A binder for this bacterial SCP2 domain-containing protein faces a surface of mixed chemistry. Across its helices and loops, leucine and aromatic side chains lie among acids, arginines and amides, so covering nonpolar surface also means accommodating polar groups that would otherwise bond to water.

Target sequence: MTQETKVKATFPSIEWFNALRDIINDDDAYKHIGTCDAVVGVKVPEAKKYFILTFEAFEVLEAKVVSETEAEDSDFWLEMPYERWKEMVQNIRDNGKADLHHTLNTIDLEDAEGFARSHDGYRRDAFYRFNQSFQHFFDSSAKIDTQFA

The starting design is a helical minibinder of 94 residues: MKMEEILEKIKEVVEKHKGNHAEAYDEFIYMLEKGKPTREDQKNVYDLLKEVNEDLEELIEKVFEKFDNSEDSEYHLLRHMVSFIIQYLIYFRR

Structure prediction before any mutation:
Amino acid sequence: MTQETKVKATFPSIEWFNALRDIINDDDAYKHIGTCDAVVGVKVPEAKKYFILTFEAFEVLEAKVVSETEAEDSDFWLEMPYERWKEMVQNIRDNGKADLHHTLNTIDLEDAEGFARSHDGYRRDAFYRFNQSFQHFFDSSAKIDTQFA
Amino acid sequence: MKMEEILEKIKEVVEKHKGNHAEAYDEFIYMLEKGKPTREDQKNVYDLLKEVNEDLEELIEKVFEKFDNSEDSEYHLLRHMVSFIIQYLIYFRR
């Protein structure tokens, strides 16, 4: 693969999250946001896919496949129906970054149970505190060729 | 205070923390919690935000509605509002 060819990956998959991780870890703009220290779960229940993303300082240190219970062993986890995930990813692809209606903040506000969930309100604060780091991470999906199942 | 003065103050806080947005977030939370915002203070923040995007008014009203029904509403309300302010001023306005 040349660096000019977009990585192709299916959402949701470890390949998709690792493609974003590779992009973000080489992105000076992301590093200029500041440090981020958080363990973020991702749940796509309809696909039965669950992940942990580990943010440490200026890098996304790790993305890994986990069980549903392990995804909840995090500062917070992100969970919504598959079609809402797809809508967010398509918006980022089409717009180059999330518009006002598809940012993590707006999705969390509009979800009755919340998009960002946690067993611990103080740990959930990481969602707000590091919000721009998480937004840039997902925005990097504009740079890959996402396939939907 | 004028919109430009508020934006400049926020830029100063971000610059103070050398672009570390989490540290800027912490400073804004501290300032707002120390100042204990009144309804009028919150309305002034809304008026600033809606001058730049009418859609933000509706979203901010949803924030208030969501947290009116929560025992932890004061803790989370300010954090949601600060998160929207940072997002608007840093992510959208630049």
């Amino acid at each position: 693969m040349t660096q000019e060819t977009k990585v192709k990956a299916t959402f949701p998959s470890i390949e998709w999250f690792n493609a974003l991780r590779d992009i973000i870890n080489d992105d000076d703009a992301y590093k200029h946001i500041g440090t981020c220290d958080a363990v973020v779960g991702v749940k796509v229940p309809e696909a039965k896919k669950y992940f942990i993303l580990t943010f440490e300082a200026f890098e996304v240190l790790e993305a890994k496949v986990v069980s549903e219970t392990e995804a909840e062993d995090s500062d917070f986890w992100l969970e919504m129906p598959y079609e809402r995930w797809k809508e967010m990813v398509q918006n980022i692809r089409d717009n180059g970054k999330a518009d006002l209606h598809h940012t993590l903040n707006t999705i969390d506000l509009e979800d009755a149970e919340g998009f960002a969930r946690s067993h611990d309100g103080y740990r959930r604060d990481a969602f707000y505190r590091f919000n721009q780091s998480f937004q840039h991470f997902f925005d990097s999906s504009a740079k890959i060729d996402t396939q939907f199942a | 205070m004028k919109m430009e003065e508020i934006l400049e103050k926020i830029k100063e806080v971000v610059e103070k923390h050398k672009g570390n947005h989490a540290e800027a977030y912490d400073e804004f939370i501290y300032m707002l919690e120390k100042g204990k915002p009144t309804r009028e203070d919150q309305k002034n923040v809304y008026d600033l935000l809606k001058e730049v995007n009418e859609d933000l008014e509706e979203l901010i009203e949803k924030v208030f509605e969501k947290f009116d029904n929560s025992e932890d509403s004061e803790y989370h309300l300010l954090r949601h509002m600060v998160s929207f302010i940072i997002q608007y001023l840093i992510y959208f306005r630049r």

All structures and binding effects described here are computed, not measured. Each design introduces substitutions into the binder that is the best design so far.

## Design 1: Y25W, Y75L

The Y25W and Y75L substitutions are predicted to compromise affinity. In helix 2, tryptophan still lies against target Y128 and R129 but loses the tyrosine's hydrogen bond to D125. In helix 5, leucine gives up the contact with target Y122. Either loss could be responsible.

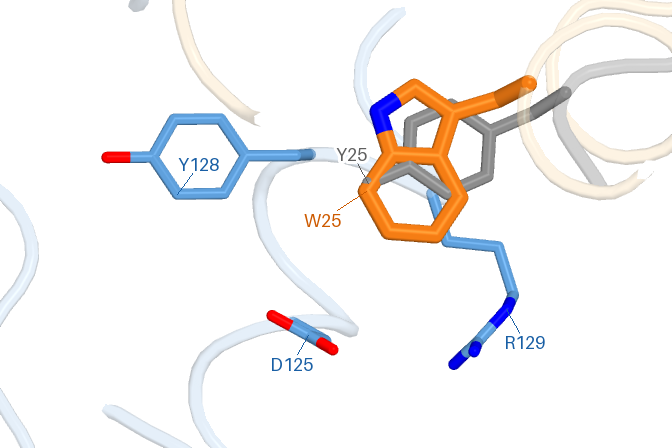
Y25W beside target D125, Y128 and R129, with the old side chain gray, the new one orange and target residues blue. Dashes in these pictures mark polar contacts in a single prediction; the text follows the consensus of the predictions, so the two can differ.

## Design 2: Y25L, D55E, S83K

With Y25L, D55E and S83K, the binder is predicted to fall far short of the starting design. No reliable binding arrangement emerges. Leucine cannot reproduce Y25's hydrogen bond, and lysine may be too long for helix 5 position 83, where serine bonds to target N105. Loop residue D55 is peripheral to begin with.

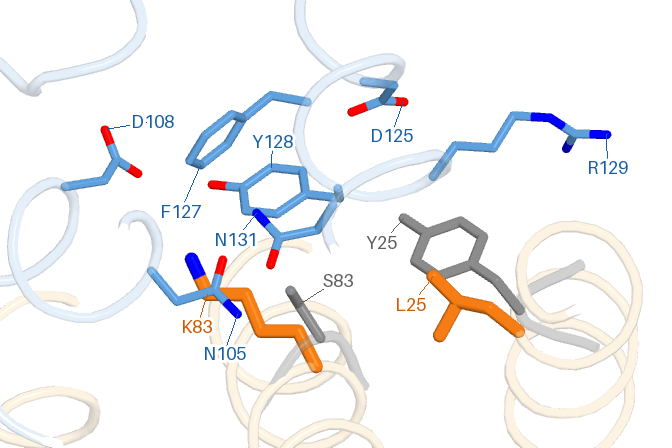
S83K and Y25L with target N105, D125, Y128 and R129.

## Design 3: H80D

For the H80D variant, we expect binding on par with the starting design's. This helix 5 position keeps its contact with target Y128, and the new carboxylate appears tolerated despite approaching target D108. The substitution is not kept.

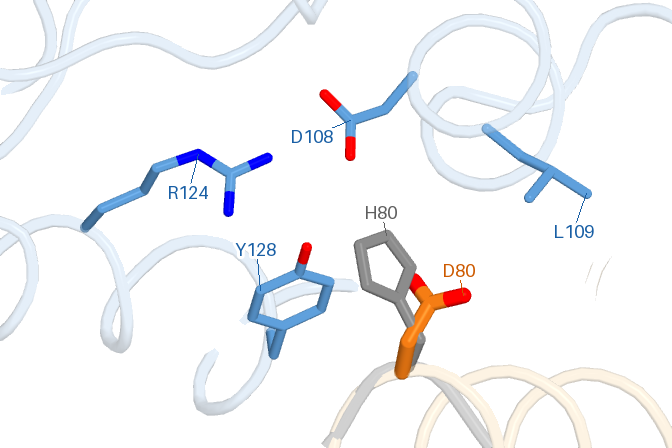
H80D near target D108 and Y128.

## Design 4: H21F

If H21F is made, the binder is predicted to bind better. This helix 2 residue retains its backbone hydrogen bond to target I33, while the phenyl ring adds contacts with R129, N131 and Q132. Covering this extra surface plausibly outweighs the loss of Y25's bond to target D125. H21F is carried forward.

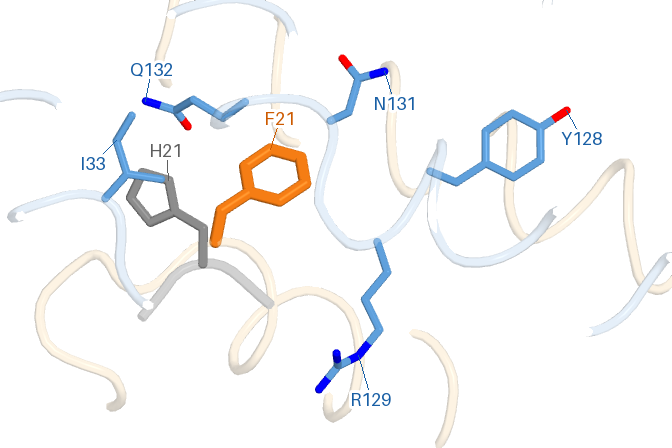
H21F among target I33, R129, N131 and Q132.

## Design 5: G19S, F84M, Q87N

Together, G19S, F84M and Q87N severely compromise predicted affinity, and the complex cannot be modelled with confidence. Loop residue G19 only grazes the target. In helix 5, methionine replaces a ring resting on target L109, and asparagine may be too short to maintain Q87's hydrogen bonds to target N105 and N131.

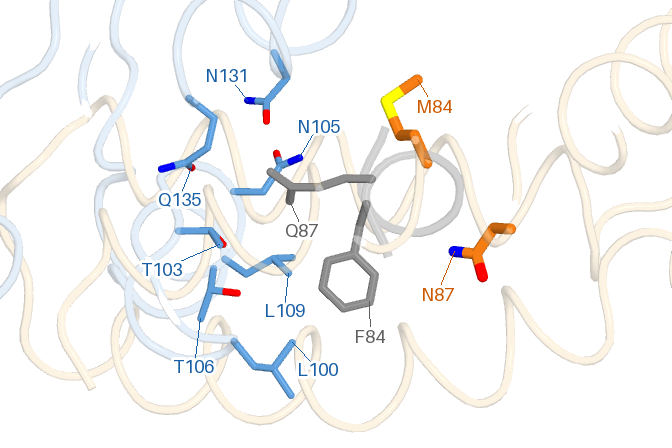
Q87N and F84M, laid onto the earlier design's pose, with target N105, L109 and N131.

## Design 6: R79Y

Assessed with R79Y, the binder is predicted to underperform the best design so far by a wide margin. Tyrosine in helix 5 touches target D125 and Y128 but cannot replace arginine's salt bridge to D125. Binder F21 and A22 also lose contact with target R129. The charge pairing appears to matter more than added aromatic contact.

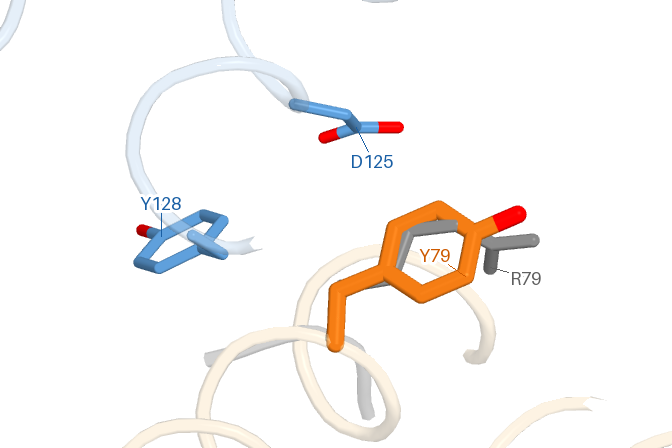
R79Y beside target D125 and Y128.

## Design 7: H80N, Y91L

For the H80N and Y91L variant, we expect weaker binding. In the current complex, H80 hydrogen-bonds to target D108 and the N105 backbone, and asparagine does neither. Further along helix 5, leucine loses Y91's bond to target D139 and scarcely reaches K97. The two effects cannot be separated.

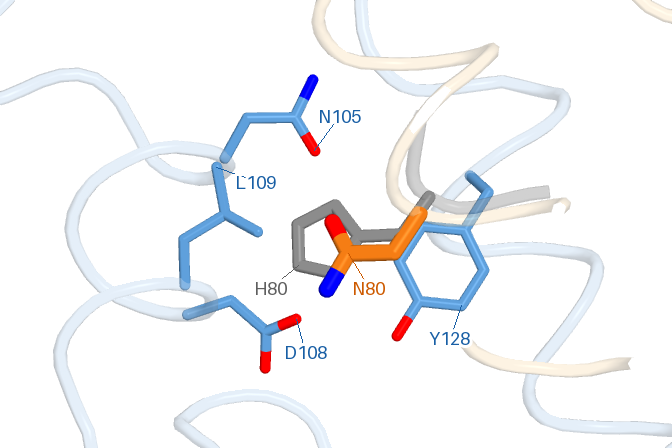
H80N with target N105, D108, L109 and Y128.

## Design 8: L56D, H80D

If L56D and H80D are made, predicted binding improves. Loop residue 56 trades nonpolar contact with target L100 for a hydrogen bond to H101, while D80 bonds to target N105. These bonds seem to offset the proximity of the new acids to target E110 and D108. The earlier neutral result for H80D points toward L56D, although that comparison predates F21. Both are carried forward.

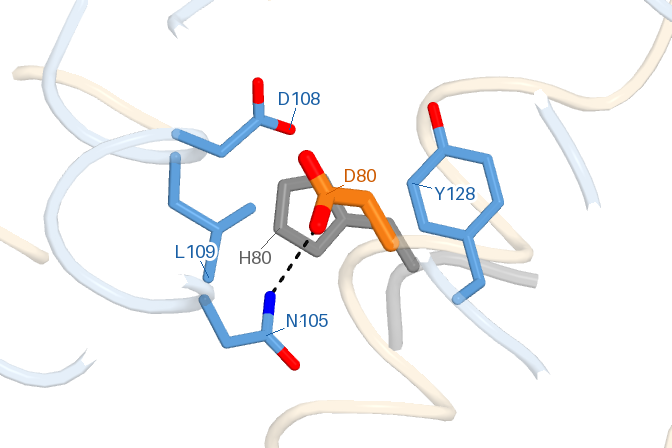
H80D beside target N105, D108, L109 and Y128.

## Design 9: H76Q, S83A, F92M

The helix 5 substitutions H76Q, S83A and F92M are predicted to compromise affinity greatly, leaving no dependable model of the complex. Alanine removes a hydroxyl where serine bonds to target N105 and the Y128 backbone. The other changes remove rings that rest on target G121 and on the loop around L100, so the cause remains open.

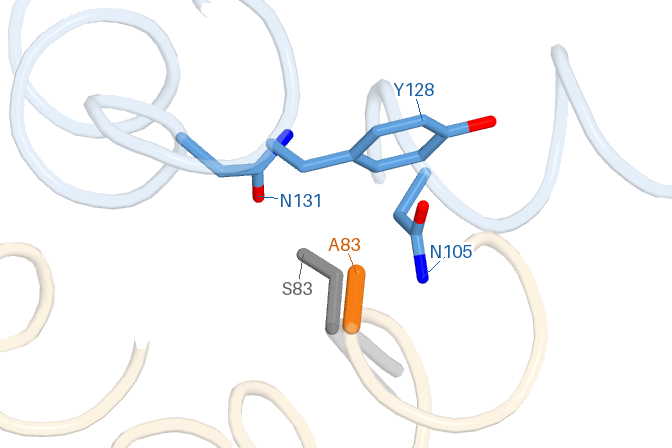
S83A near target N105, Y128 and N131.

## Design 10: N20D, H76L, F92Y

With N20D, H76L and F92Y, the modelled binder greatly underperforms the best design so far. Loop residue 20 remains marginal, leucine still meets target G121, and tyrosine keeps F92's contacts while adding a bond to the target A98 backbone. Binder D80 loses its bond to target N105, but the contacts do not explain so large a decline.

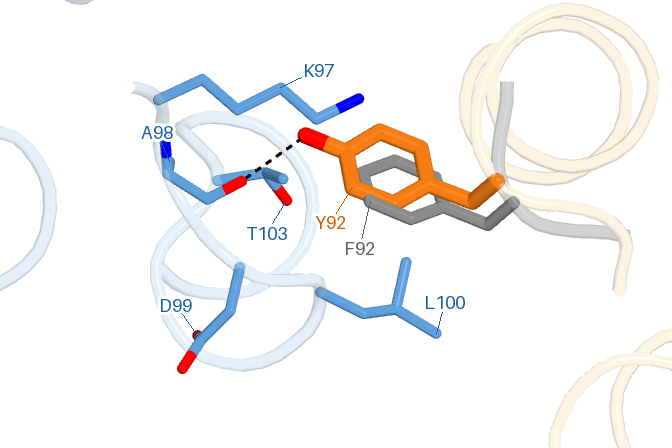
F92Y against target A98, D99, L100 and T103.

## Design 11: L77V, Q87L

For the L77V and Q87L variant, we expect much weaker binding, and its placement on the target is uncertain. Both lie in helix 5, where L77 only brushes target L109. Q87 now hydrogen-bonds to target T103 and Q132, which a leucine side chain cannot do, making it the likelier cause.

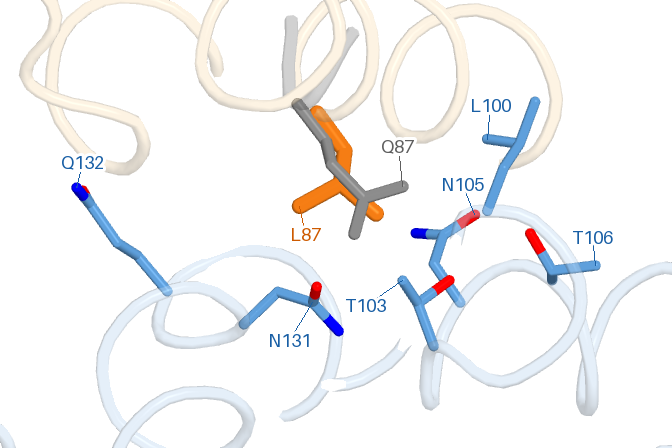
Q87L among target T103, N105, N131 and Q132.

## Design 12: D56Y, K66R

If D56Y and K66R are made, the binder is predicted to bind far worse. Tyrosine contacts target L100 and H101 but forfeits the hydrogen bond to H101. In helix 4, arginine preserves lysine's bonds to the backbone of target D108, L109 and D111, though not its contact with A112. The loss of the H101 bond is a plausible, unisolated contributor.

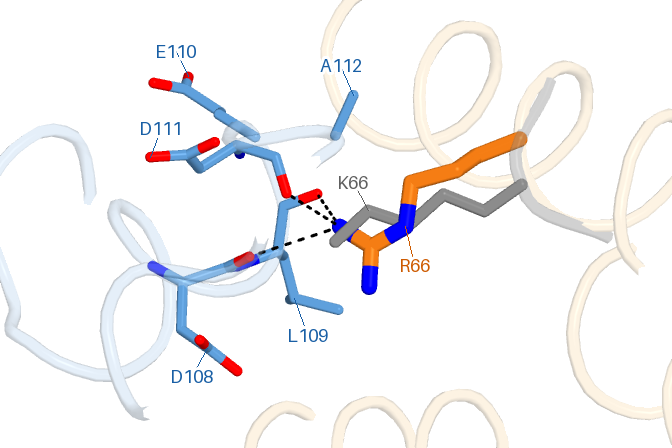
K66R beside the target segment from D108 to A112.

## Design 13: S73V, F84H, Q87E

The S73V, F84H and Q87E substitutions boost predicted affinity. Histidine keeps a ring against target L100 and L109 and hydrogen-bonds to T106, in place of a backbone bond to N105. Glutamate retains glutamine's length and its bonds to target T103 and Q132, while fitting more closely against Q132. Loop residue 73 makes no persistent contact before or after. All three are carried forward, with none individually credited.

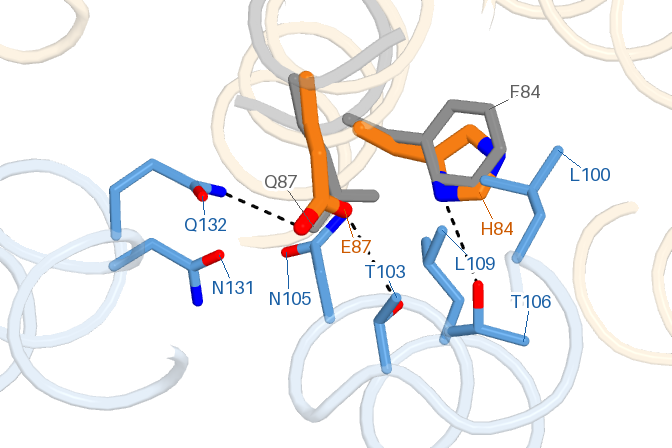
Q87E and F84H with target L100, T103, T106, L109 and Q132.

## Design 14: H84Y

Assessed with H84Y, the binder is predicted to perform like the best design so far. Tyrosine loses the bond to target T106 but still covers L100 and L109 and also touches N105. Ring contact may therefore matter more here than that particular bond. Histidine is retained.

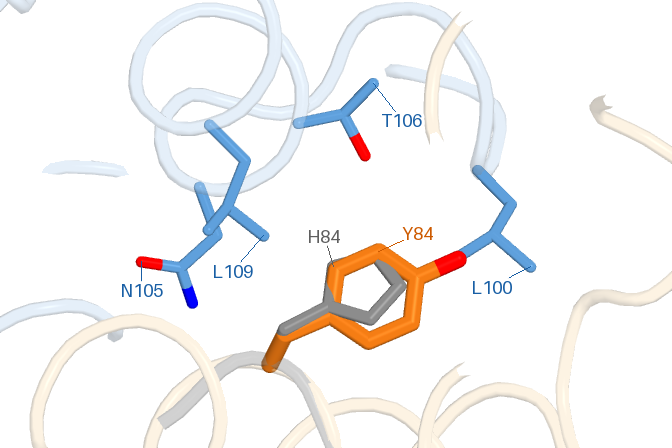
H84Y near target L100, N105, T106 and L109.

## Design 15: R79L, S83L

For the R79L and S83L variant, we expect far weaker binding. Both leucines lie against target Y128, but the salt bridge to D125 and serine's bond to the Y128 backbone disappear. As with R79Y, nonpolar contact seems a poor replacement for polar pairing.

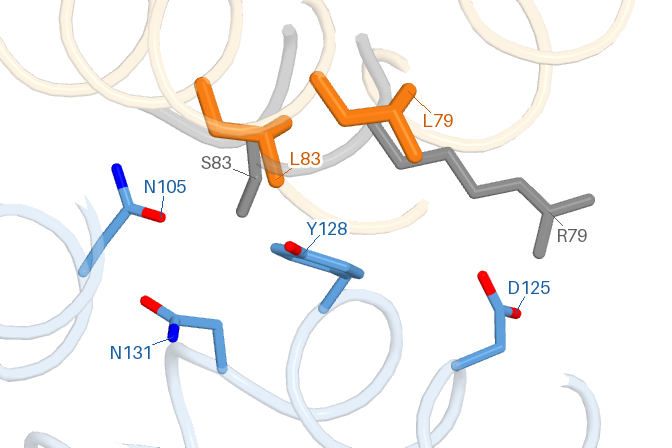
S83L and R79L with target D125 and Y128.

## Design 16: K66L, R79F, M81F

If K66L, R79F and M81F are made, predicted binding is much worse. Leucine keeps contact with target A112 but loses lysine's hydrogen bonds to the target backbone, and F79 abandons the D125 salt bridge. In helix 5, F81 makes fuller contact with target L109 than methionine does, apparently without compensating.

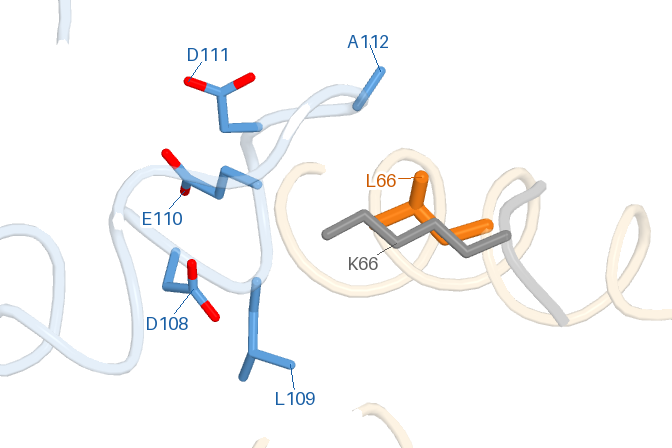
K66L beside target D108, L109, D111 and A112.

## Design 17: K66A, Y91L

The K66A and Y91L substitutions are predicted to compromise affinity sharply. Alanine is too short to hold any of lysine's contacts, and L91 only skims target Q132, against which tyrosine rests. Both designs containing Y91L decline, although neither tests it alone.

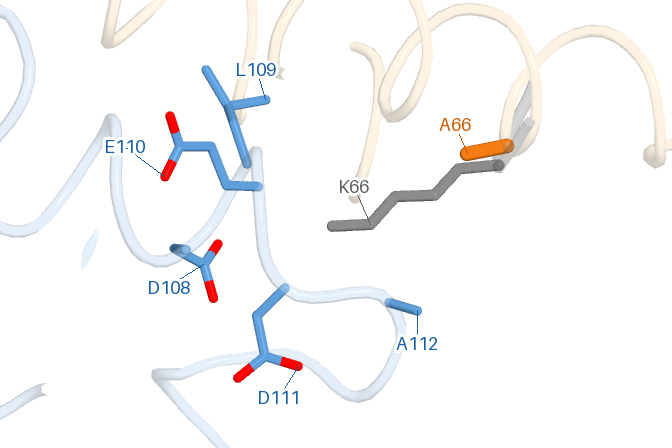
K66A with target D108, L109, D111 and A112.

## Design 18: K66L

With K66L alone, the binder is predicted to underperform the best design so far. Leucine makes only glancing contact with target L109 and A112, suggesting that lysine's value lies in donating hydrogen bonds to backbone carbonyls. The decline is smaller than in design 16, implying an additional cost there from R79F, M81F or both.

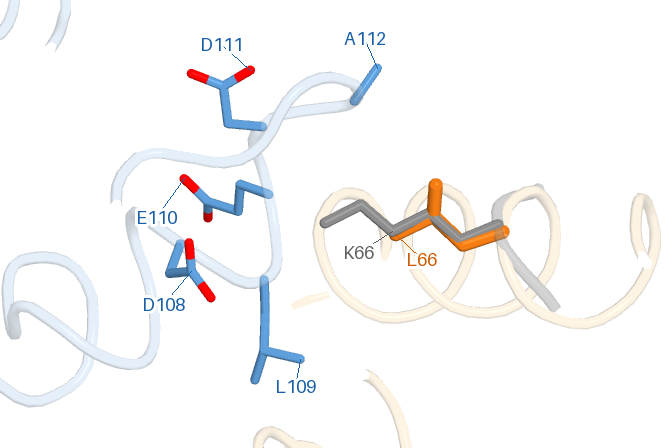
K66L near the target segment from D108 to A112.

## What the target asks of a binder

The best design overall is design 13, which carries H21F, L56D, S73V, H80D, F84H and Q87E. It has a confidently modelled interface and is predicted to bind far better than the starting design.

Final sequence: MKMEEILEKIKEVVEKHKGNFAEAYDEFIYMLEKGKPTREDQKNVYDLLKEVNEDDEELIEKVFEKFDNSEDVEYHLLRDMVSHIIEYLIYFRR

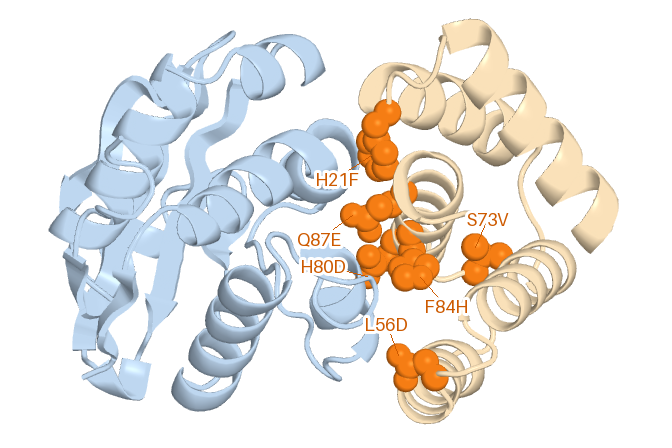
The final complex, with the target pale blue, the binder pale orange and side chains that differ from the start shown as orange spheres.

The predictions favor an interface centred on binder helix 5 and supported by helices 2 and 4. Single substitutions give the firmest guidance: phenylalanine at 21 against target N131 and Q132, arginine at 79 paired with target D125, and lysine at 66 bonding to the target backbone around D108. At 84, either histidine or tyrosine serves to cover target L100 and L109.

Combined substitutions suggest, less certainly, aspartate at 56 for target H101, a small serine at 83 for the Y128 backbone, and glutamate or glutamine at 87 for target T103 and Q132. They also support keeping the binder's aromatic Y25, Y91 and F92. Aspartate is tolerated at 80 despite a neighbouring target acid. The change most consistently disfavored is replacing a salt bridge or hydrogen bonds with nonpolar bulk, especially at binder positions 66 and 79.